Substitutions in a minibinder against a carbohydrate-binding protein

The target is a carbohydrate-binding protein from the Terrabacteria group.

Target sequence: MVPTTYEAELGTVNRAIIYKSGKASNGAYVGGIDYSDSYVDFYVDAPAAGTYTMTIRYANGTGENSTHLLGYNGGPWQTVTYPPTEGWGKFATITVPGINLNAGQNIIRLNKGSTGYAELDCISFDF

Starting minibinder: RLSQDVLYAAQRIPGVAIVAEDDGRVAFYADSDEAALALRRVFIDHGVLTPHAAREVFAEAHENLDPEGRVRISEEVIERYRQ

Backbone model:
Amino acid sequence: MVPTTYEAELGTVNRAIIYKSGKASNGAYVGGIDYSDSYVDFYVDAPAAGTYTMTIRYANGTGENSTHLLGYNGGPWQTVTYPPTEGWGKFATITVPGINLNAGQNIIRLNKGSTGYAELDCISFDF
Amino acid sequence: RLSQDVLYAAQRIPGVAIVAEDDGRVAFYADSDEAALALRRVFIDHGVLTPHAAREVFAEAHENLDPEGRVRISEEVIERYRQ
């Protein structure tokens, strides 16, 4: 099946910067996720309640692992770890399994983590 | 590098886009006279450019509109006029 993609710049972007770029999905990505209250909220519409794997397209130009905090559906914060990419605005993907979604709309937050920095292009699910 | 406060203020202006360039710098695009004036105010208010330098920078940009008719202000241009 074709993945369902949610662009970071089309979510709620708080204390972060939307950059235009031809390298980004849909021509834009979110950077400047630098403060403890910097985040992107994604509005994900699941066809059924279930456990899904989320793919995150991200950039990490720090040369080291960086993190975000992932939160959704009133559950605990999880740490997501982003290995380095080729540079800022240069994207790679990771997967996060075990994402328990409700049928219909879910709000998924990726927030500044405790270590390093990362930029967000989009997330996707195989619905 | 420009501070995050400048970037936040600029992106809130309707008609302003921030484009990431391959060298890690940014360029600001303003798609109307109102957007360009607001962007100029942001640069002055945050100390990015003096009022005199801002006048020169935006006059040059208005003489060299991009193919879509937008004002374009690059970090390179800002650095050239910063003093």
């Amino acid at each position: 099946m074709v993945p369902t993609t949610y662009e970071a710049e089309l979510g709620t972007v708080n204390r972060a910067i939307i950059y235009k770029s031809g390298k980004a999905s849909n021509g834009a990505y979110v950077g400047g996720i630098d403060y403890s209250d910097s985040y992107v909220d994604f509005y994900v519409d699941a066809p059924a309640a279930g456990t899904y794997t989320m793919t995150i397209r991200y950039a990490n130009g720090t040369g080291e692992n960086s993190t975000h905090l992932l939160g959704y559906n009133g559950g605990p914060w999880q740490t997501v770890t982003y290995p380095p990419t080729e540079g800022w605005g240069k994207f790679a993907t990771i997967t996060v399994p075990g994402i328990n979604l409700n049928a219909g709309q879910n709000i998924i937050r990726l927030n500044k983590g405790s270590t390093g920095y990362a930029e967000l292009d989009c997330i996707s699910f195989d619905f | 590098r420009l501070s995050q406060d400048v970037l936040y203020a600029a992106q809130r202006i309707p008609g302003v886009a921030i484009v990431a360039e391959d060298d890690g710098r940014v360029a600001f695009y303003a798609d109307s006279d109102e957007a360009a004036l607001a962007l100029r105010r942001v640069f002055i208010d945050h100390g990015v450019l003096t009022p005199h330098a801002a006048r020169e920078v935006f006059a040059e940009a208005h003489e060299n509109l991009d193919p879509e008719g937008r004002v374009r202000i690059s970090e390179e241009v800002i650095e050239r006029y910063r003093q």

All structures and binding outcomes here are predictions from modeled complexes, not measurements.

Round 1. Q: How is the binder's Ile18Met substitution predicted to alter its interaction with the target? A: The interaction is diminished. Ile18, in the binder's first strand, lies against target Tyr19 and forms a backbone hydrogen bond with target Lys20. With methionine, the binder cannot be placed reliably. Branched isoleucine may support this strand pairing better than a flexible chain does.

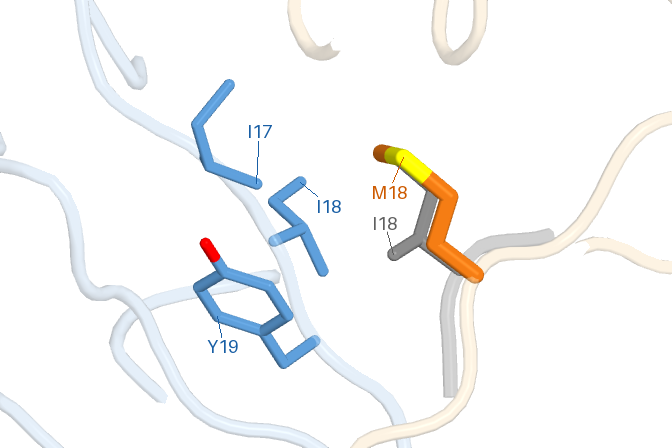
Ile18Met near target Ile17, Ile18 and Tyr19, with the old side chain gray, the new one orange and target residues blue. Throughout, dashed lines are the polar contacts of just the one model drawn; only those that persist from model to model count as bonds in the text.

Round 2. Q: Would Val26Trp tighten or loosen the modeled grip on the target? A: Loosen it greatly. Val26, in the binder's second strand, rests against target Tyr19. The tryptophan variant has no dependable bound arrangement, possibly because the large ring does not fit the space valine occupies.

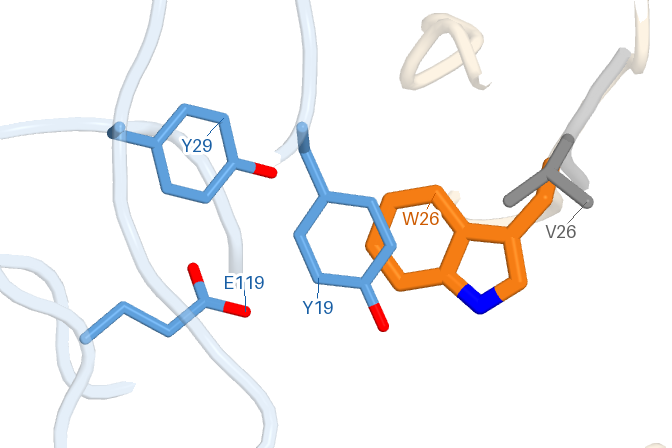
Val26Trp with target Tyr19, Tyr29 and Glu119.

Round 3. Q: What is the expected affinity change for the Val19Trp variant? A: An increase. In the binder's first strand, Val19 contacts only target Lys20, while tryptophan also reaches Ser21. Its broad ring probably covers more of the lysine's hydrocarbon stem and the adjoining loop. Trp19 enters the working design.

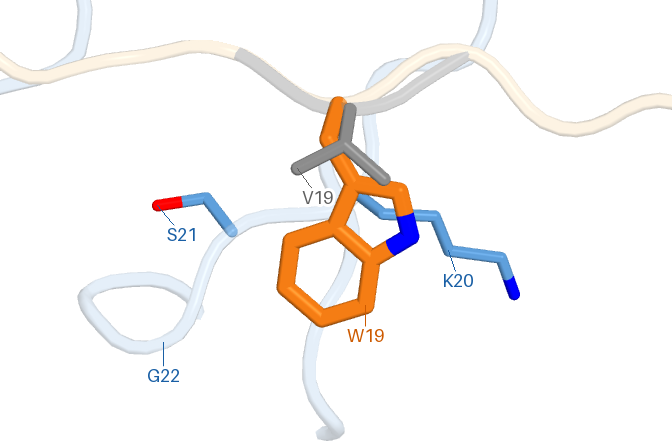
Val19Trp with target Lys20, Ser21 and Gly22.

Round 4. Q: How is Ala20Gln predicted to alter the interaction? A: It is greatly diminished. Ala20, also in the first strand, meets target Tyr19 and Tyr29 and bonds through its backbone to target Lys20. Glutamine keeps all of this and adds a hydrogen bond to Tyr29, so the contacts do not explain the loss. Shedding water from a polar amide among aromatic rings may cost more than the bond repays.

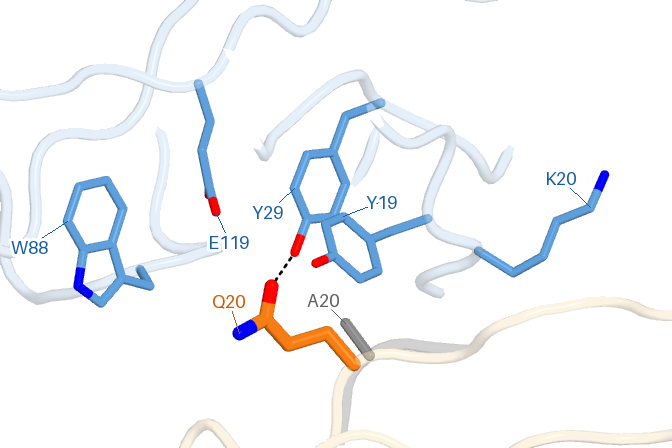
Ala20Gln with target Tyr19, Lys20, Tyr29, Trp88 and Glu119.

Round 5. Q: Would Ile18Phe tighten or loosen the modeled grip? A: Loosen it greatly. Isoleucine's contact with target Tyr19 and backbone bond to target Lys20 give way to a complex too uncertain to interpret. Methionine and phenylalanine are both hydrophobic, which suggests that this position depends on isoleucine's shape as well as its nonpolar character.

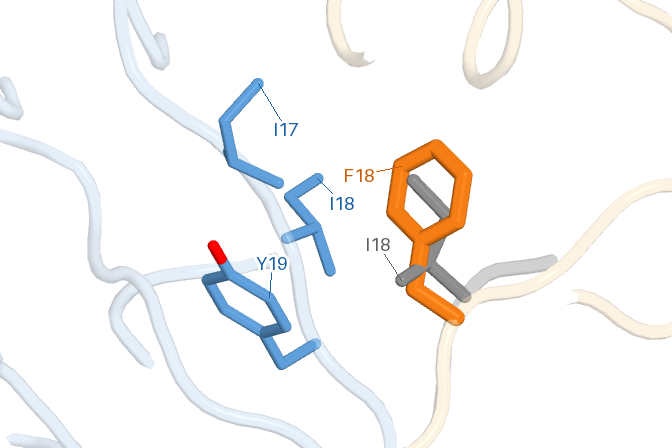
Ile18Phe with target Ile17, Ile18 and Tyr19.

Round 6. Q: What is the expected affinity change for the Trp19Lys variant? A: A large decrease. The binder's new lysine still touches target Lys20 but gives up Ser21. Losing the broad ring likely reduces the buried surface, and placing one positive charge beside another may add to the cost.

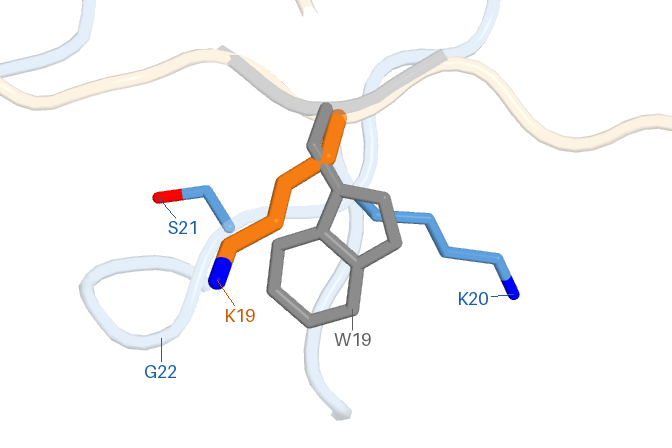
Trp19Lys with target Lys20, Ser21 and Gly22.

Round 7. Q: How is Ala20Trp predicted to alter the interaction? A: It is enhanced. Tryptophan retains alanine's contacts with target Tyr19 and Tyr29 and the backbone bond to Lys20, and it extends to target Trp88. Elsewhere, binder Gln4 loses a hydrogen bond to the backbone of target Gly32. Given the glutamine result, the gain seems to come from aromatic surface meeting an aromatic patch, rather than from length alone. The working design now carries Trp19 and Trp20.

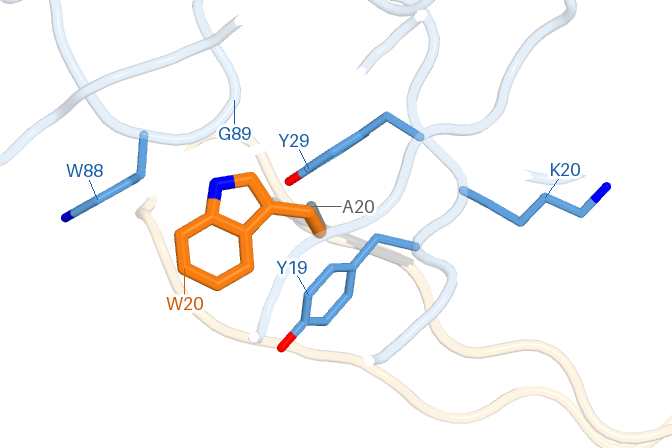
Ala20Trp with target Tyr19, Lys20, Tyr29, Trp88 and Gly89.

Round 8. Q: Would Asp22Gln tighten or loosen the modeled grip? A: Loosen it greatly. Asp22, in the loop after the binder's first strand, forms a salt bridge with target Lys23. Neutral glutamine makes no lasting contact with the target, so the charge pair appears to be what matters here.

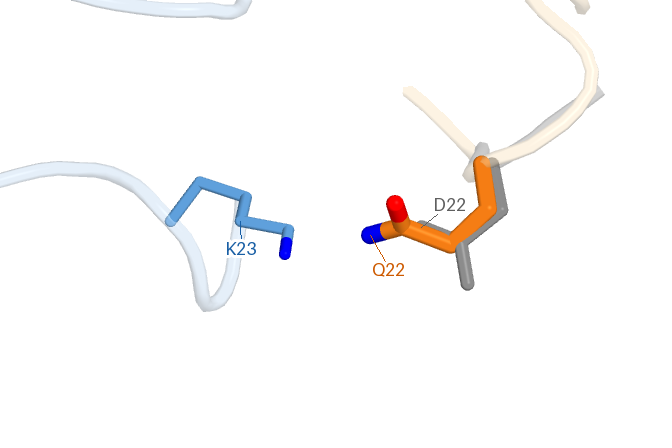
Asp22Gln with target Lys23.

Round 9. Q: What is the expected affinity change for the Leu65Pro variant? A: None to speak of. Neither residue engages the target steadily from this binder loop, which probably explains the tolerance. Binder Trp20 gains a hydrogen bond to the backbone of target Trp88, without evident benefit. The working design keeps Leu65.

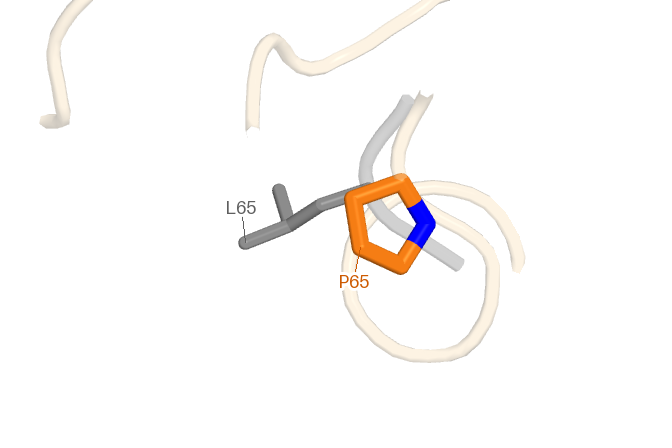
Leu65Pro, with no target residue close enough to be drawn.

Round 10. Q: How is Leu7Val predicted to alter the interaction? A: It is greatly diminished. Leu7, in the binder's first helix, leans on target Ile17, and with valine the binder's placement becomes uncertain. Valine is shorter and less suited to a helix, so it may fall short of Ile17 or unsettle the helix itself.

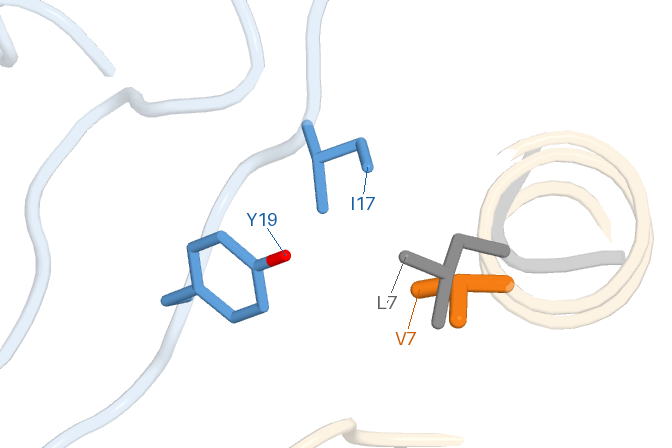
Leu7Val with target Ile17 and Tyr19.

Round 11. Q: Would Tyr8Leu tighten or loosen the modeled grip? A: Tighten it. Tyr8, in the first helix, touches target Arg15, Ala16 and Ile17 and hydrogen-bonds to the Arg15 backbone. Leucine keeps only the side-by-side contact with Arg15 and Ile17. Meanwhile, binder Gln4 gains contact with Ile17 and trades its hydrogen bond to target Asp34 for one to the Gly32 backbone. The more compact hydrophobic side chain may let the helix seat better. Leu8 joins the working design.

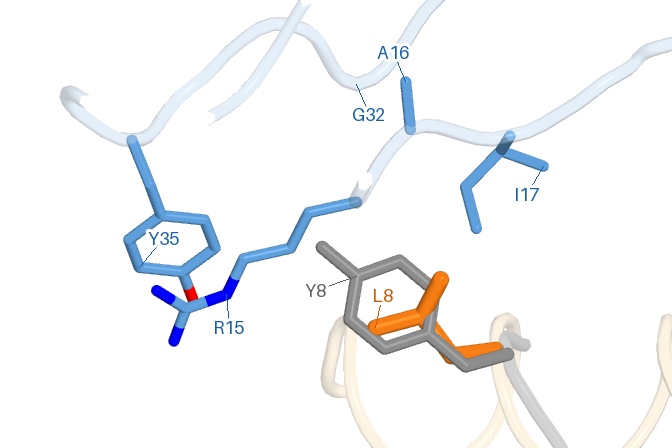
Tyr8Leu with target Arg15, Ala16, Ile17, Gly32 and Tyr35.

Round 12. Q: What is the expected affinity change for the Trp19Val variant? A: A large decrease. Restoring the binder's original valine preserves contact with target Lys20 but forfeits Ser21. Since uncharged valine also falls well behind, charge repulsion is unlikely to be the whole story in round 6. The ring's coverage seems valuable in itself.

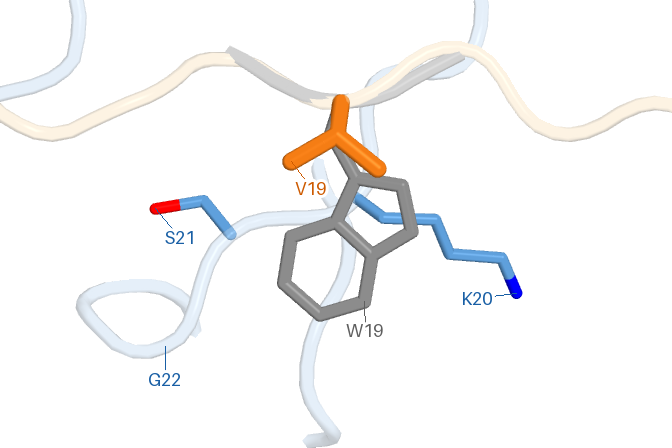
Trp19Val with target Lys20, Ser21 and Gly22.

Round 13. Q: How is Leu8Gly predicted to alter the interaction? A: It is greatly diminished. Glycine removes the side chain that meets target Arg15 and Ile17, and no trustworthy binding position emerges. It also tends to destabilize helices. Although leucine improves on tyrosine, this position apparently still needs some hydrophobic bulk.

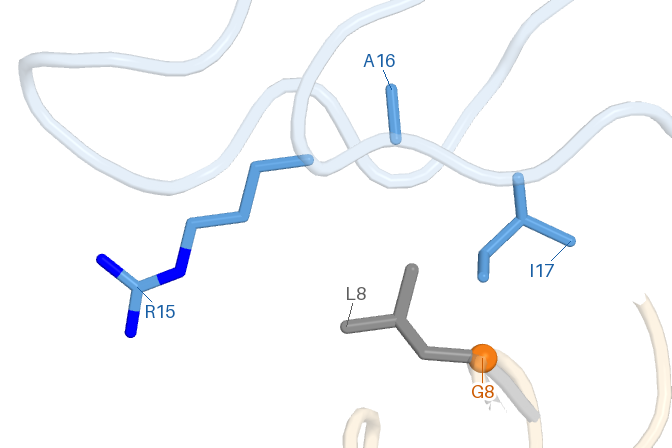
Leu8Gly, laid onto the earlier design's pose, with target Arg15, Ala16 and Ile17.

Round 14. Q: Would Gln4Met tighten or loosen the modeled grip? A: Neither, likely. Gln4, early in the first helix, touches target Ile17 and Tyr35 and hydrogen-bonds to the Gly32 backbone. Methionine lies against all three without that bond, so nonpolar contact may make up for it. Gln4 stays in the working design.

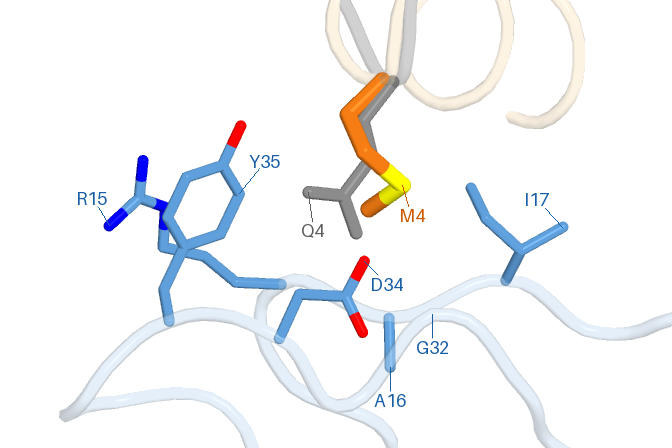
Gln4Met with target Arg15, Ala16, Ile17, Gly32, Asp34 and Tyr35.

Round 15. Q: What is the expected affinity change for the Gln4Asn variant? A: None to speak of. The shorter asparagine keeps target Tyr35, lets go of Ile17 and Gly32, and hydrogen-bonds to Asp34 instead. Binder Leu8 also picks up target Ala16. This part of the target seems to accept several roughly equivalent arrangements, and Gln4 is again retained.

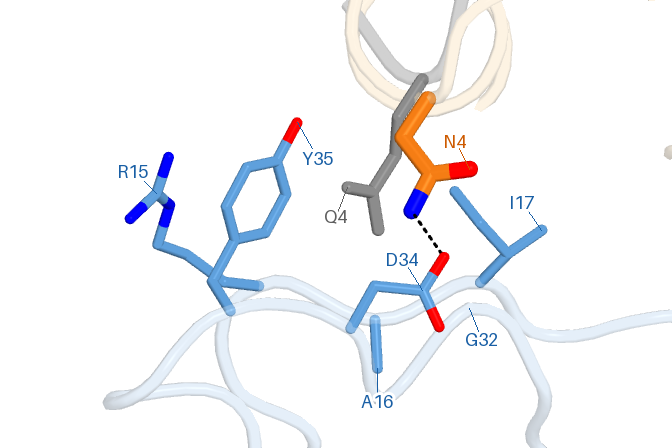
Gln4Asn with target Arg15, Ala16, Ile17, Gly32, Asp34 and Tyr35.

Round 16. Q: How is Val26Leu predicted to alter the interaction? A: It is greatly diminished. In the working design, Val26 only grazes target Tyr19. Leucine makes fuller contact there, but binder Trp20 loses target Trp88 and binder Asp22 loses its salt bridge to target Lys23. As with tryptophan at this position, the extra bulk may push more useful contacts out of alignment.

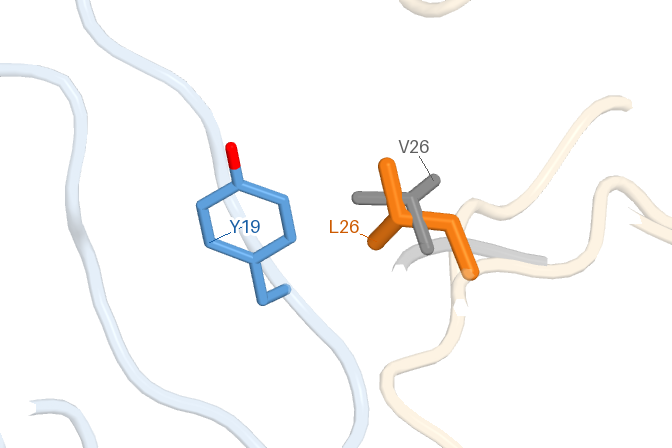
Val26Leu with target Tyr19.

The best design overall is the working design from round 11, carrying Tyr8Leu, Val19Trp and Ala20Trp. It is predicted to bind far better than the starting design, and its interface is modeled with confidence.

Final minibinder: RLSQDVLLAAQRIPGVAIWWEDDGRVAFYADSDEAALALRRVFIDHGVLTPHAAREVFAEAHENLDPEGRVRISEEVIERYRQ

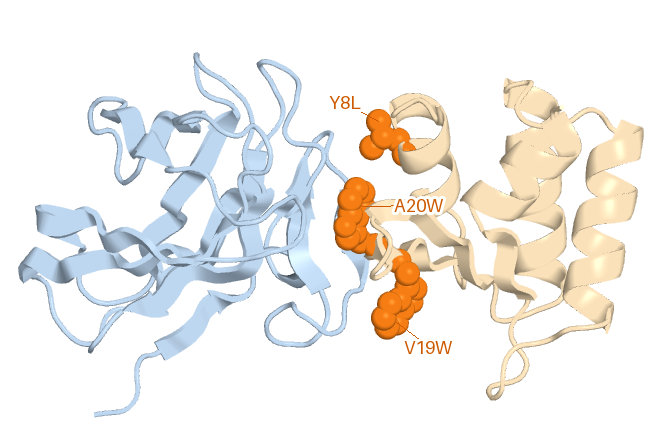
The whole final complex, with the target pale blue, the binder pale orange and side chains that differ from the start shown as orange spheres.

The predictions favor a binder whose first strand pairs with the target backbone at Lys20, through binder positions 18 and 20. Along that strand, they favor branched isoleucine at 18 against target Tyr19, tryptophan at 19 over target Lys20 and Ser21, and tryptophan at 20 among target Tyr19, Tyr29 and Trp88. A negative charge at 22 complements target Lys23, and a small valine suits position 26.

On the first helix, the predictions favor leucines at 7 and 8 around target Ile17. Binder Gln11 hydrogen-bonds to the backbone of target Ala16 and Ile18, though its importance is untested. Position 4 accepts glutamine, methionine or asparagine, and position 65 tolerates proline.

The changes to avoid, on these predictions, are methionine or phenylalanine at 18, lysine or valine at 19, glutamine at 20 or 22, larger side chains at 26, and shrinking the leucines to valine at 7 or glycine at 8. An added hydrogen bond or closer local contact does not by itself improve predicted binding.